Q: What is the starting design, and how does it sit on its target?

A: The target is a DUF600 family protein from Bacillales, possibly a single domain of it: MSFENELNELYKQIAQQVNDLIPIEWSDFYFNGEVKDKEGGVFFFFTPIGSNEPVYSHDIPDIYSIDESVYDEEIHKLFELTVKLQQVFIDNDQEPWFSVTLLLNALGKLNVHFDYSNWHDSEFGPAARIEYFEYKYVSQNKEQLDLDLIERMKKFEEK

The binder is a nanobody: EVQLVESGGGLVQAGGSLRLFCAASGFTFSKYIMAWLRQAPGKRREWVALISRGGDSSYADSVKDRFTISRDNAKNTVSLQMNSLKPEDTAIYFCARVEFLEGPLWGQGTQVTVSS

In silico complex, binder last:
Amino acid sequence: MSFENELNELYKQIAQQVNDLIPIEWSDFYFNGEVKDKEGGVFFFFTPIGSNEPVYSHDIPDIYSIDESVYDEEIHKLFELTVKLQQVFIDNDQEPWFSVTLLLNALGKLNVHFDYSNWHDSEFGPAARIEYFEYKYVSQNKEQLDLDLIERMKKFEEK
Amino acid sequence: EVQLVESGGGLVQAGGSLRLFCAASGFTFSKYIMAWLRQAPGKRREWVALISRGGDSSYADSVKDRFTISRDNAKNTVSLQMNSLKPEDTAIYFCARVEFLEGPLWGQGTQVTVSS
Repeated sequence: MSFENELNELYKQIAQQVNDLIPIEWSDFYFNGEVKDKEGGVFFFFTPIGSNEPVYSHDIPDIYSIDESVYDEEIHKLFELTVKLQQVFIDNDQEPWFSVTLLLNALGKLNVHFDYSNWHDSEFGPAARIEYFEYKYVSQNKEQLDLDLIERMKKFEEK
Repeated sequence: EVQLVESGGGLVQAGGSLRLFCAASGFTFSKYIMAWLRQAPGKRREWVALISRGGDSSYADSVKDRFTISRDNAKNTVSLQMNSLKPEDTAIYFCARVEFLEGPLWGQGTQVTVSS
């Protein structure tokens, strides 16, 4: 299987796993996965049909009364797919990214982004990285965000 | 054979209203999210409204509070009520069945022209 074909298959598998984790009909989802030395994590946001408010992936069990241990197993499968995606880059002599972002709407338009910045060793922890992700892709009301933090993270990413 | 047939398009003055209809056949209509898309000359096709299987709806910002999508699962129809029409709403409007990852299936479209 070619490099491009392997990537496209994994994009589809990741998107399917995110879709399976969302318990209701949605108009958009915004996925992020971070991998460093086969460790890291995943999260996503989604917008339910009929709502303007994105839902954070780790709020799903509480909002929809889903067993947390079952949900965490499915989140771990999503992370394993993300590790496989990075491994395809490594196996094809490509520089490993730190994070991948998949943006998908209900009409099937998929956008994929990679981030090569060393966020893992930065001053910016997981909560800050989630807020930066919201700033870039999810939030329509950017005034609710910590703009001072966002500006510092932009400068880090540019270098 | 899956068919989506749009109707109700036409010429209307700015500020006016128009109601589009879509007749669906060849599939289990109630099992699908349905949508209206539009494409203006020289522009990319954009989504306008989505309606869930249970009747919840979402709208593009450009048409929010002016357009209303609805469905009738007994008659296999989707409609789009368009109020306060603007010249920028001029486009071919397509009824669509939403498909995960494969892109939507849409009909032939119906022309809506809004004159100033």

Numbering runs sequentially along each chain, without an antibody scheme. The structures and every effect on binding are computational judgments from a predicted interface, not measurements.

The binder's CDR1 and CDR2 rest against target loop residues E25 and I49, with a salt bridge from binder R53 to E25 and hydrogen bonds from binder S57 and S58 to the backbone of target G50. In CDR3, F100 lies among target A15, Q16, N19, W26 and L104. Binder L37, W47 and P104 meet target L107.

Q: Is E99D likely to strengthen binding?

A: Yes, the prediction is that it does, so it becomes the current lead. The binder's CDR3 glutamate only grazes target A106, and aspartate lightly brushes A106, L107 and G108. Next door, binder F100 gains contact with A106, including a backbone hydrogen bond. The shorter side chain may let the loop settle closer.

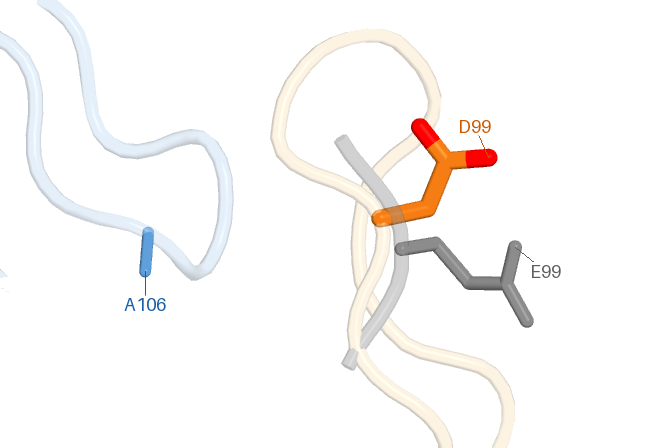
E99D beside target A106, with the old side chain gray, the new one orange and target residues blue. Each close-up shows one of several predicted models, with close polar atoms joined by dashes; the text counts only contacts that most of the models share.

Q: Suppose I say S52G/D56E would impair recognition of the target. True?

A: Not true; predicted recognition improves, and both mutations join the current lead. In CDR2, serine 52 rests against target E25 and I49, which glycine hardly reaches. Position 56 contacts I49 with either acid. Glycine might relieve crowding, but this trial cannot separate the two mutations.

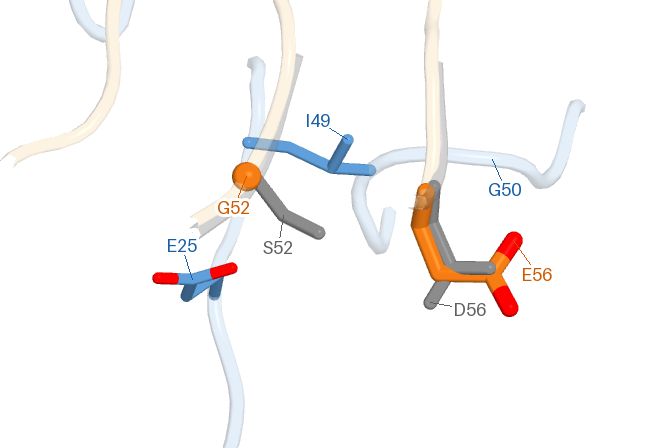
S52G/D56E with target E25, I49 and G50.

Q: Could you check whether F100E gives the target a stronger partner than the current lead?

A: No, a far weaker one in the prediction. The binder's phenylalanine touches target A15, Q16, N19, W26, L104 and A106; with glutamate, no reliable bound arrangement emerges. A charged group probably suits this largely nonpolar pocket poorly, since burying it means giving up water. F100 stays.

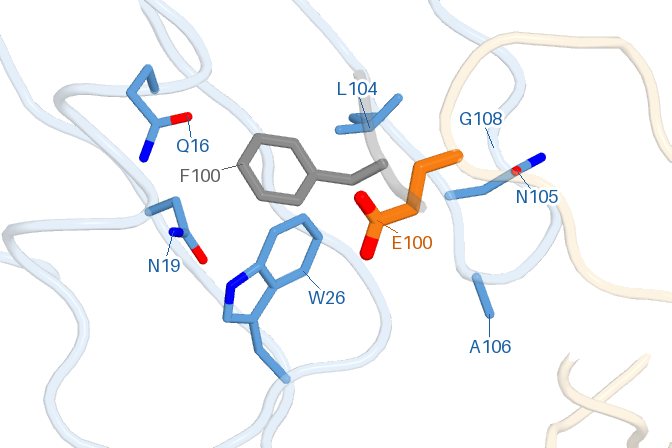
F100E with target residues including Q16, N19, W26 and L104.

Q: If the binder carried R53K, would its binding get stronger?

A: No, predicted binding stays about the same. Lysine reproduces what this CDR2 arginine does with target E25: close contact, a backbone hydrogen bond and a salt bridge. Either positive side chain seems to serve, and the current lead keeps R53.

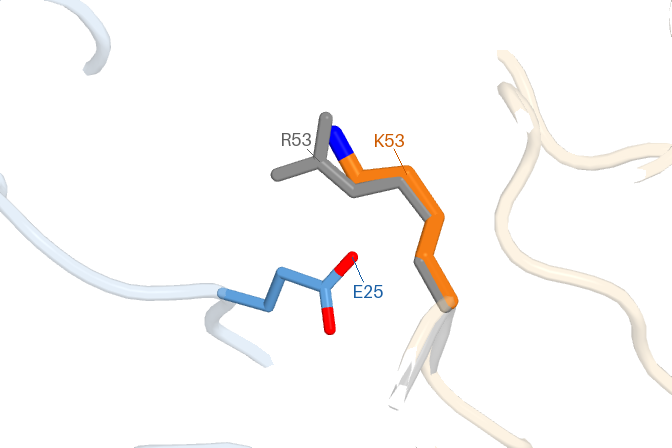
R53K with target E25.

Q: Does P104L render the binder less effective?

A: Yes, it is predicted to be less effective and is dropped. Leucine touches target L107, as the CDR3 proline does. However, binder L37 and L50 lose L107, L50 picks up target I49, and binder F100 loses its hydrogen bond to target A106. Proline's compact, rigid ring may hold the loop in a shape that suits its neighbors.

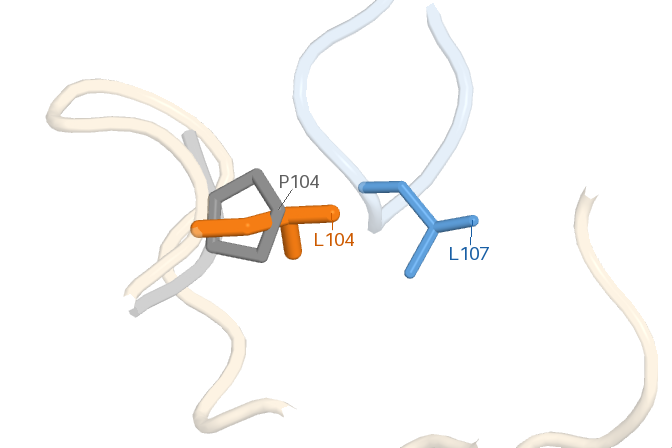
P104L with target L107.

Q: Does P104M make this a better or a worse binder?

A: A worse one, by prediction, so proline stays. Methionine also reaches target L107, but binder L37 loses that contact and binder V98 loses target A106. With two larger hydrophobic replacements faring worse, shape appears to matter more here than added greasy surface.

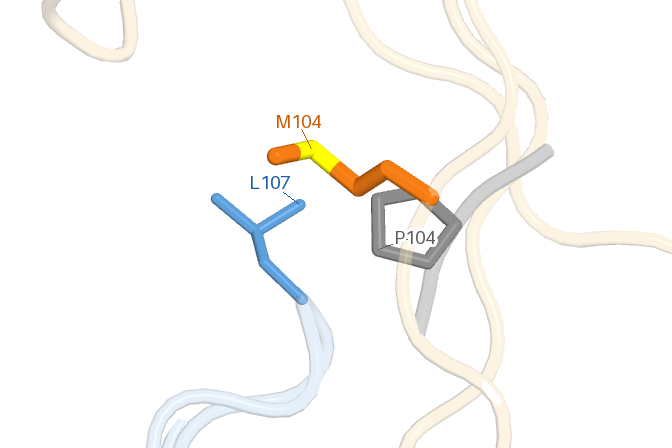
P104M with target L107.

Q: Is G54S likely to strengthen binding?

A: No, it is predicted to be neutral. Glycine and serine both merely skim target E25, so this CDR2 position seems peripheral. The current lead keeps glycine.

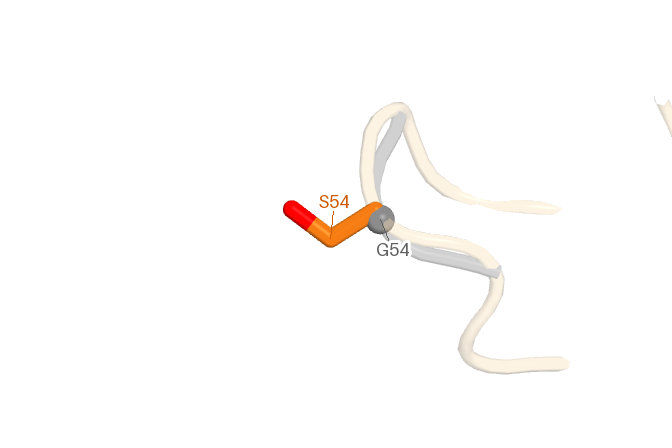
G54S, with no target residue near enough to be drawn.

Q: S57A would impair recognition: true or not?

A: Not true; computed recognition holds steady. This CDR2 residue bonds to target G50 backbone to backbone, which alanine does equally well. The hydroxyl looks dispensable, but with nothing gained, S57 stays.

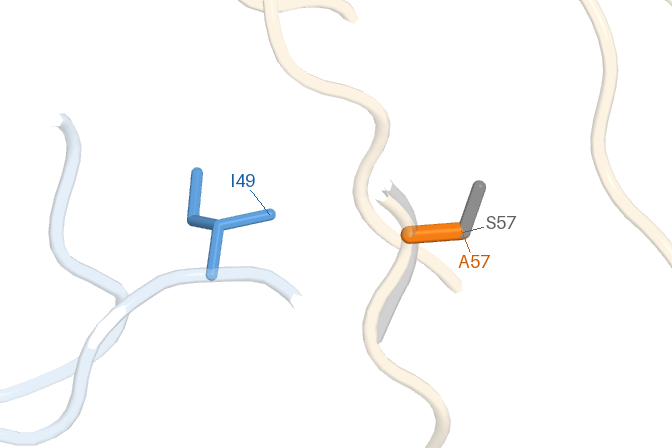
S57A with target I49.

Q: Would E56R give the target a stronger partner than the current lead?

A: No, the predicted partner is weaker, and E56 remains. Arginine keeps glutamate's contact with target I49 and adds a hydrogen bond to its backbone, while binder L37 loses target L107. These contacts don't clearly explain the decline, but an extra hydrogen bond is no guarantee of improvement.

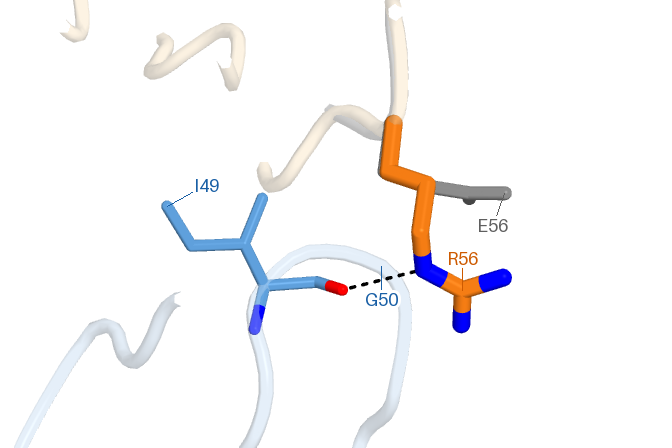
E56R with target I49 and G50.

Q: If the binder carried V98A, would its binding get stronger?

A: Yes, it is expected to get stronger, and V98A enters the current lead. Valine, at the base of CDR3, presses against target A106, whereas alanine only brushes A106 and L107. Removing bulk may give that target loop room. Binder L37 loses L107 here too, so that loss alone is unlikely to explain the earlier declines.

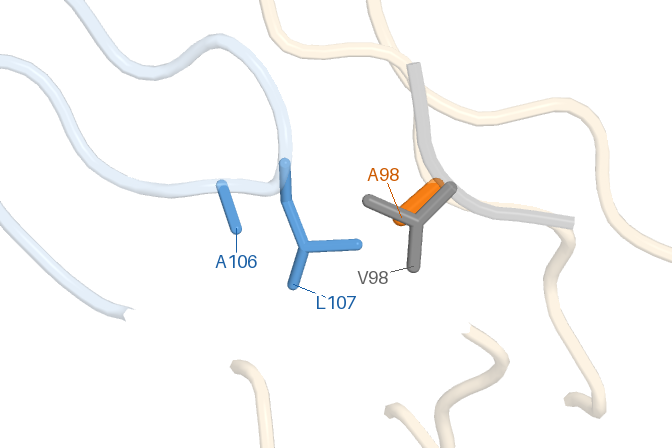
V98A with target A106 and L107.

Q: Does S57T make the binder less effective?

A: No, it is modelled as equally effective. Threonine preserves serine's backbone hydrogen bond to target G50, as alanine does, which suggests the main chain does the work. Serine is retained.

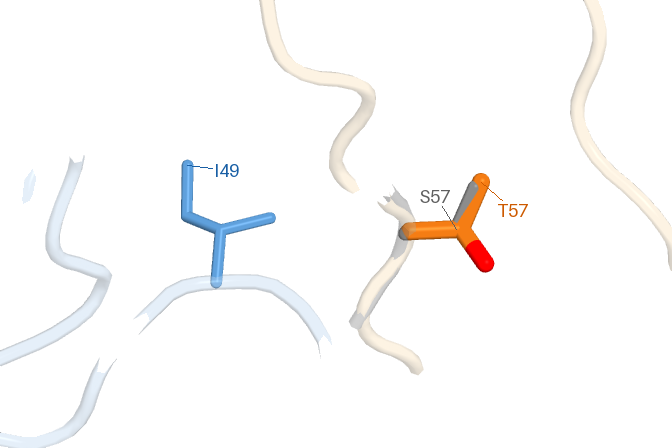
S57T with target I49.

Q: Could you assess whether F100Y makes a better or a worse binder?

A: A worse binder, in the prediction. Tyrosine keeps most of phenylalanine's contacts and adds a hydrogen bond to target N19, but loses target Q16. Binder E102 also loses the salt bridge it makes with target K12 in the current lead. The hydroxyl may shift the ring and its loop. Like glutamate, though less severely, this more polar residue falls short, so F100 stays.

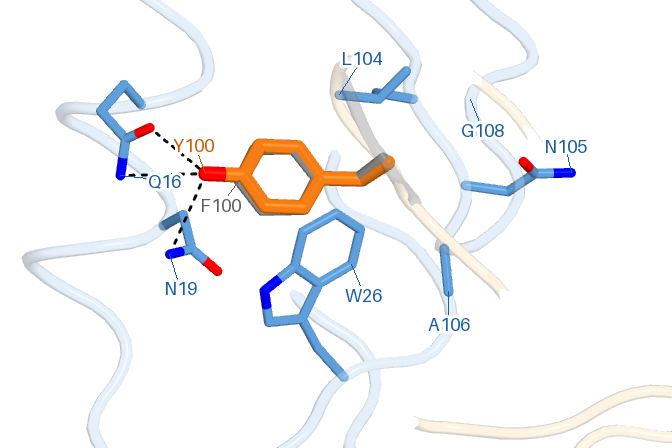
F100Y with target residues including Q16, N19, W26 and A106.

Q: Is L50I/L101K likely to strengthen binding?

A: No, the pair is predicted to weaken it, and neither is kept. In CDR2, leucine 50 touches target S27 and L107, while isoleucine meets I49 instead. In CDR3, leucine 101 lies against target K12, while lysine moves to target Q16 and hydrogen bonds with it. Lost contact with L107 or repulsion from K12 could be responsible; the trial cannot say which.

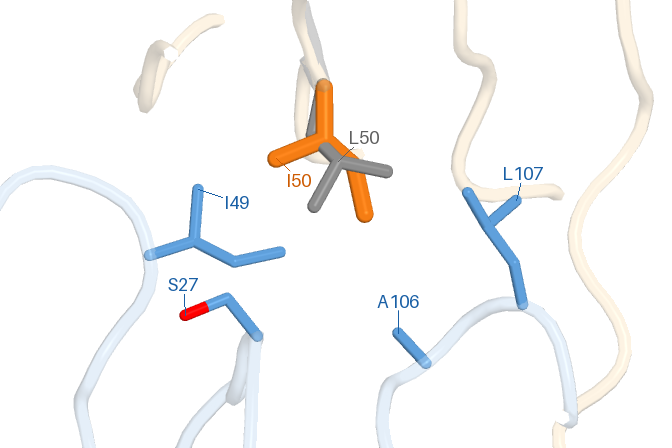
L50I, from the L50I/L101K pair, with target S27, I49, A106 and L107.

Q: Is it true that G52T/G54K would impair recognition?

A: True, predicted recognition suffers, so both glycines stay. Threonine 52 restores firmer contact with target E25 and I49, much like the starting serine. Lysine 54 trades glycine's faint touch on E25 for no stable contact. Crowding at binder position 52 is plausible, but either mutation could be the cause.

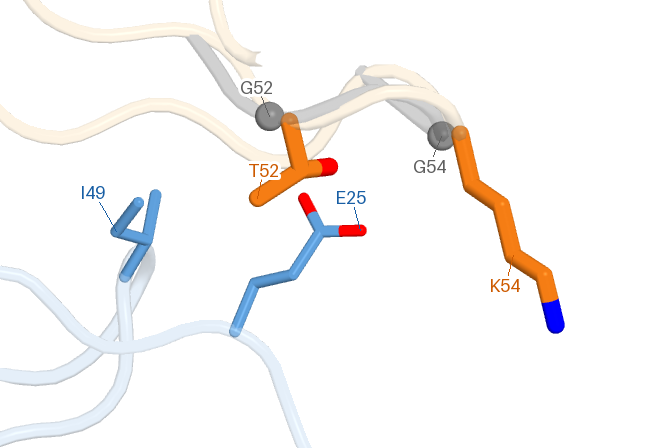
G52T/G54K with target E25 and I49.

Q: Would E56D give the target a stronger partner than the current lead?

A: No, an equivalent one by prediction, and E56 stays. Both acids rest against target I49. Because this reverses half of S52G/D56E with little effect, that earlier gain probably comes mainly from S52G.

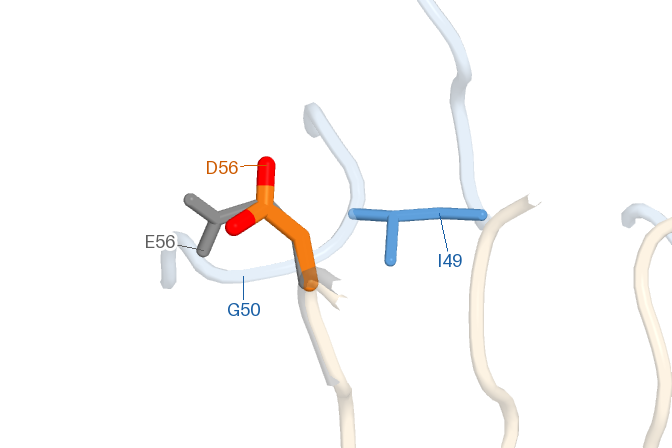
E56D with target I49 and G50.

Q: Which design comes out best overall?

A: The one carrying S52G/D56E/V98A/E99D. Its modelled interface is confident, and it is predicted to bind far better than the starting design.

Its sequence is: EVQLVESGGGLVQAGGSLRLFCAASGFTFSKYIMAWLRQAPGKRREWVALIGRGGESSYADSVKDRFTISRDNAKNTVSLQMNSLKPEDTAIYFCARADFLEGPLWGQGTQVTVSS

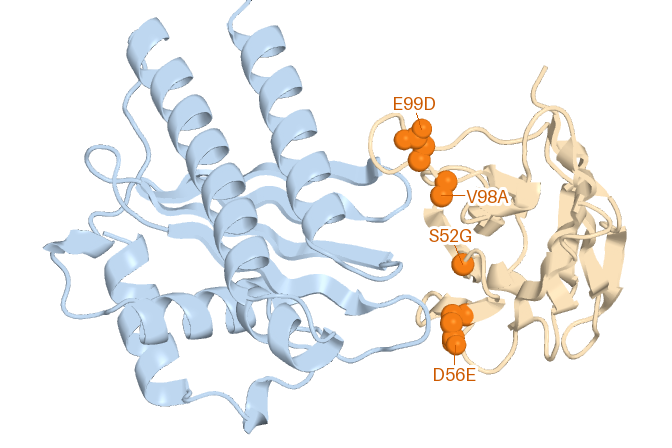
The whole final complex, with the target pale blue, the binder pale orange and side chains that differ from the start as orange spheres.

Q: What does this target want from a binder?

A: The predictions favor phenylalanine at binder position 100, in the pocket around target W26 and L104, with its backbone bonded to target A106. Small A98 and short D99 seem to help seat that loop, while binder L101 and E102 meet target K12. Target L107 sits among the binder's hydrophobic A35, W47, L50 and P104.

Around target E25 and I49, which binder I33 touches, the predictions favor arginine or lysine at 53, either acid at 56 and probably glycine at 52. Binder 57 bonds to target G50 through its backbone and accepts serine, alanine or threonine, with S58 adding another hydrogen bond.

They disfavor glutamate at 100 most strongly, and also tyrosine there, leucine or methionine at 104, arginine at 56, and the pairs L50I/L101K and G52T/G54K. Overall, they favor a close fit over added bulk or extra side-chain hydrogen bonds.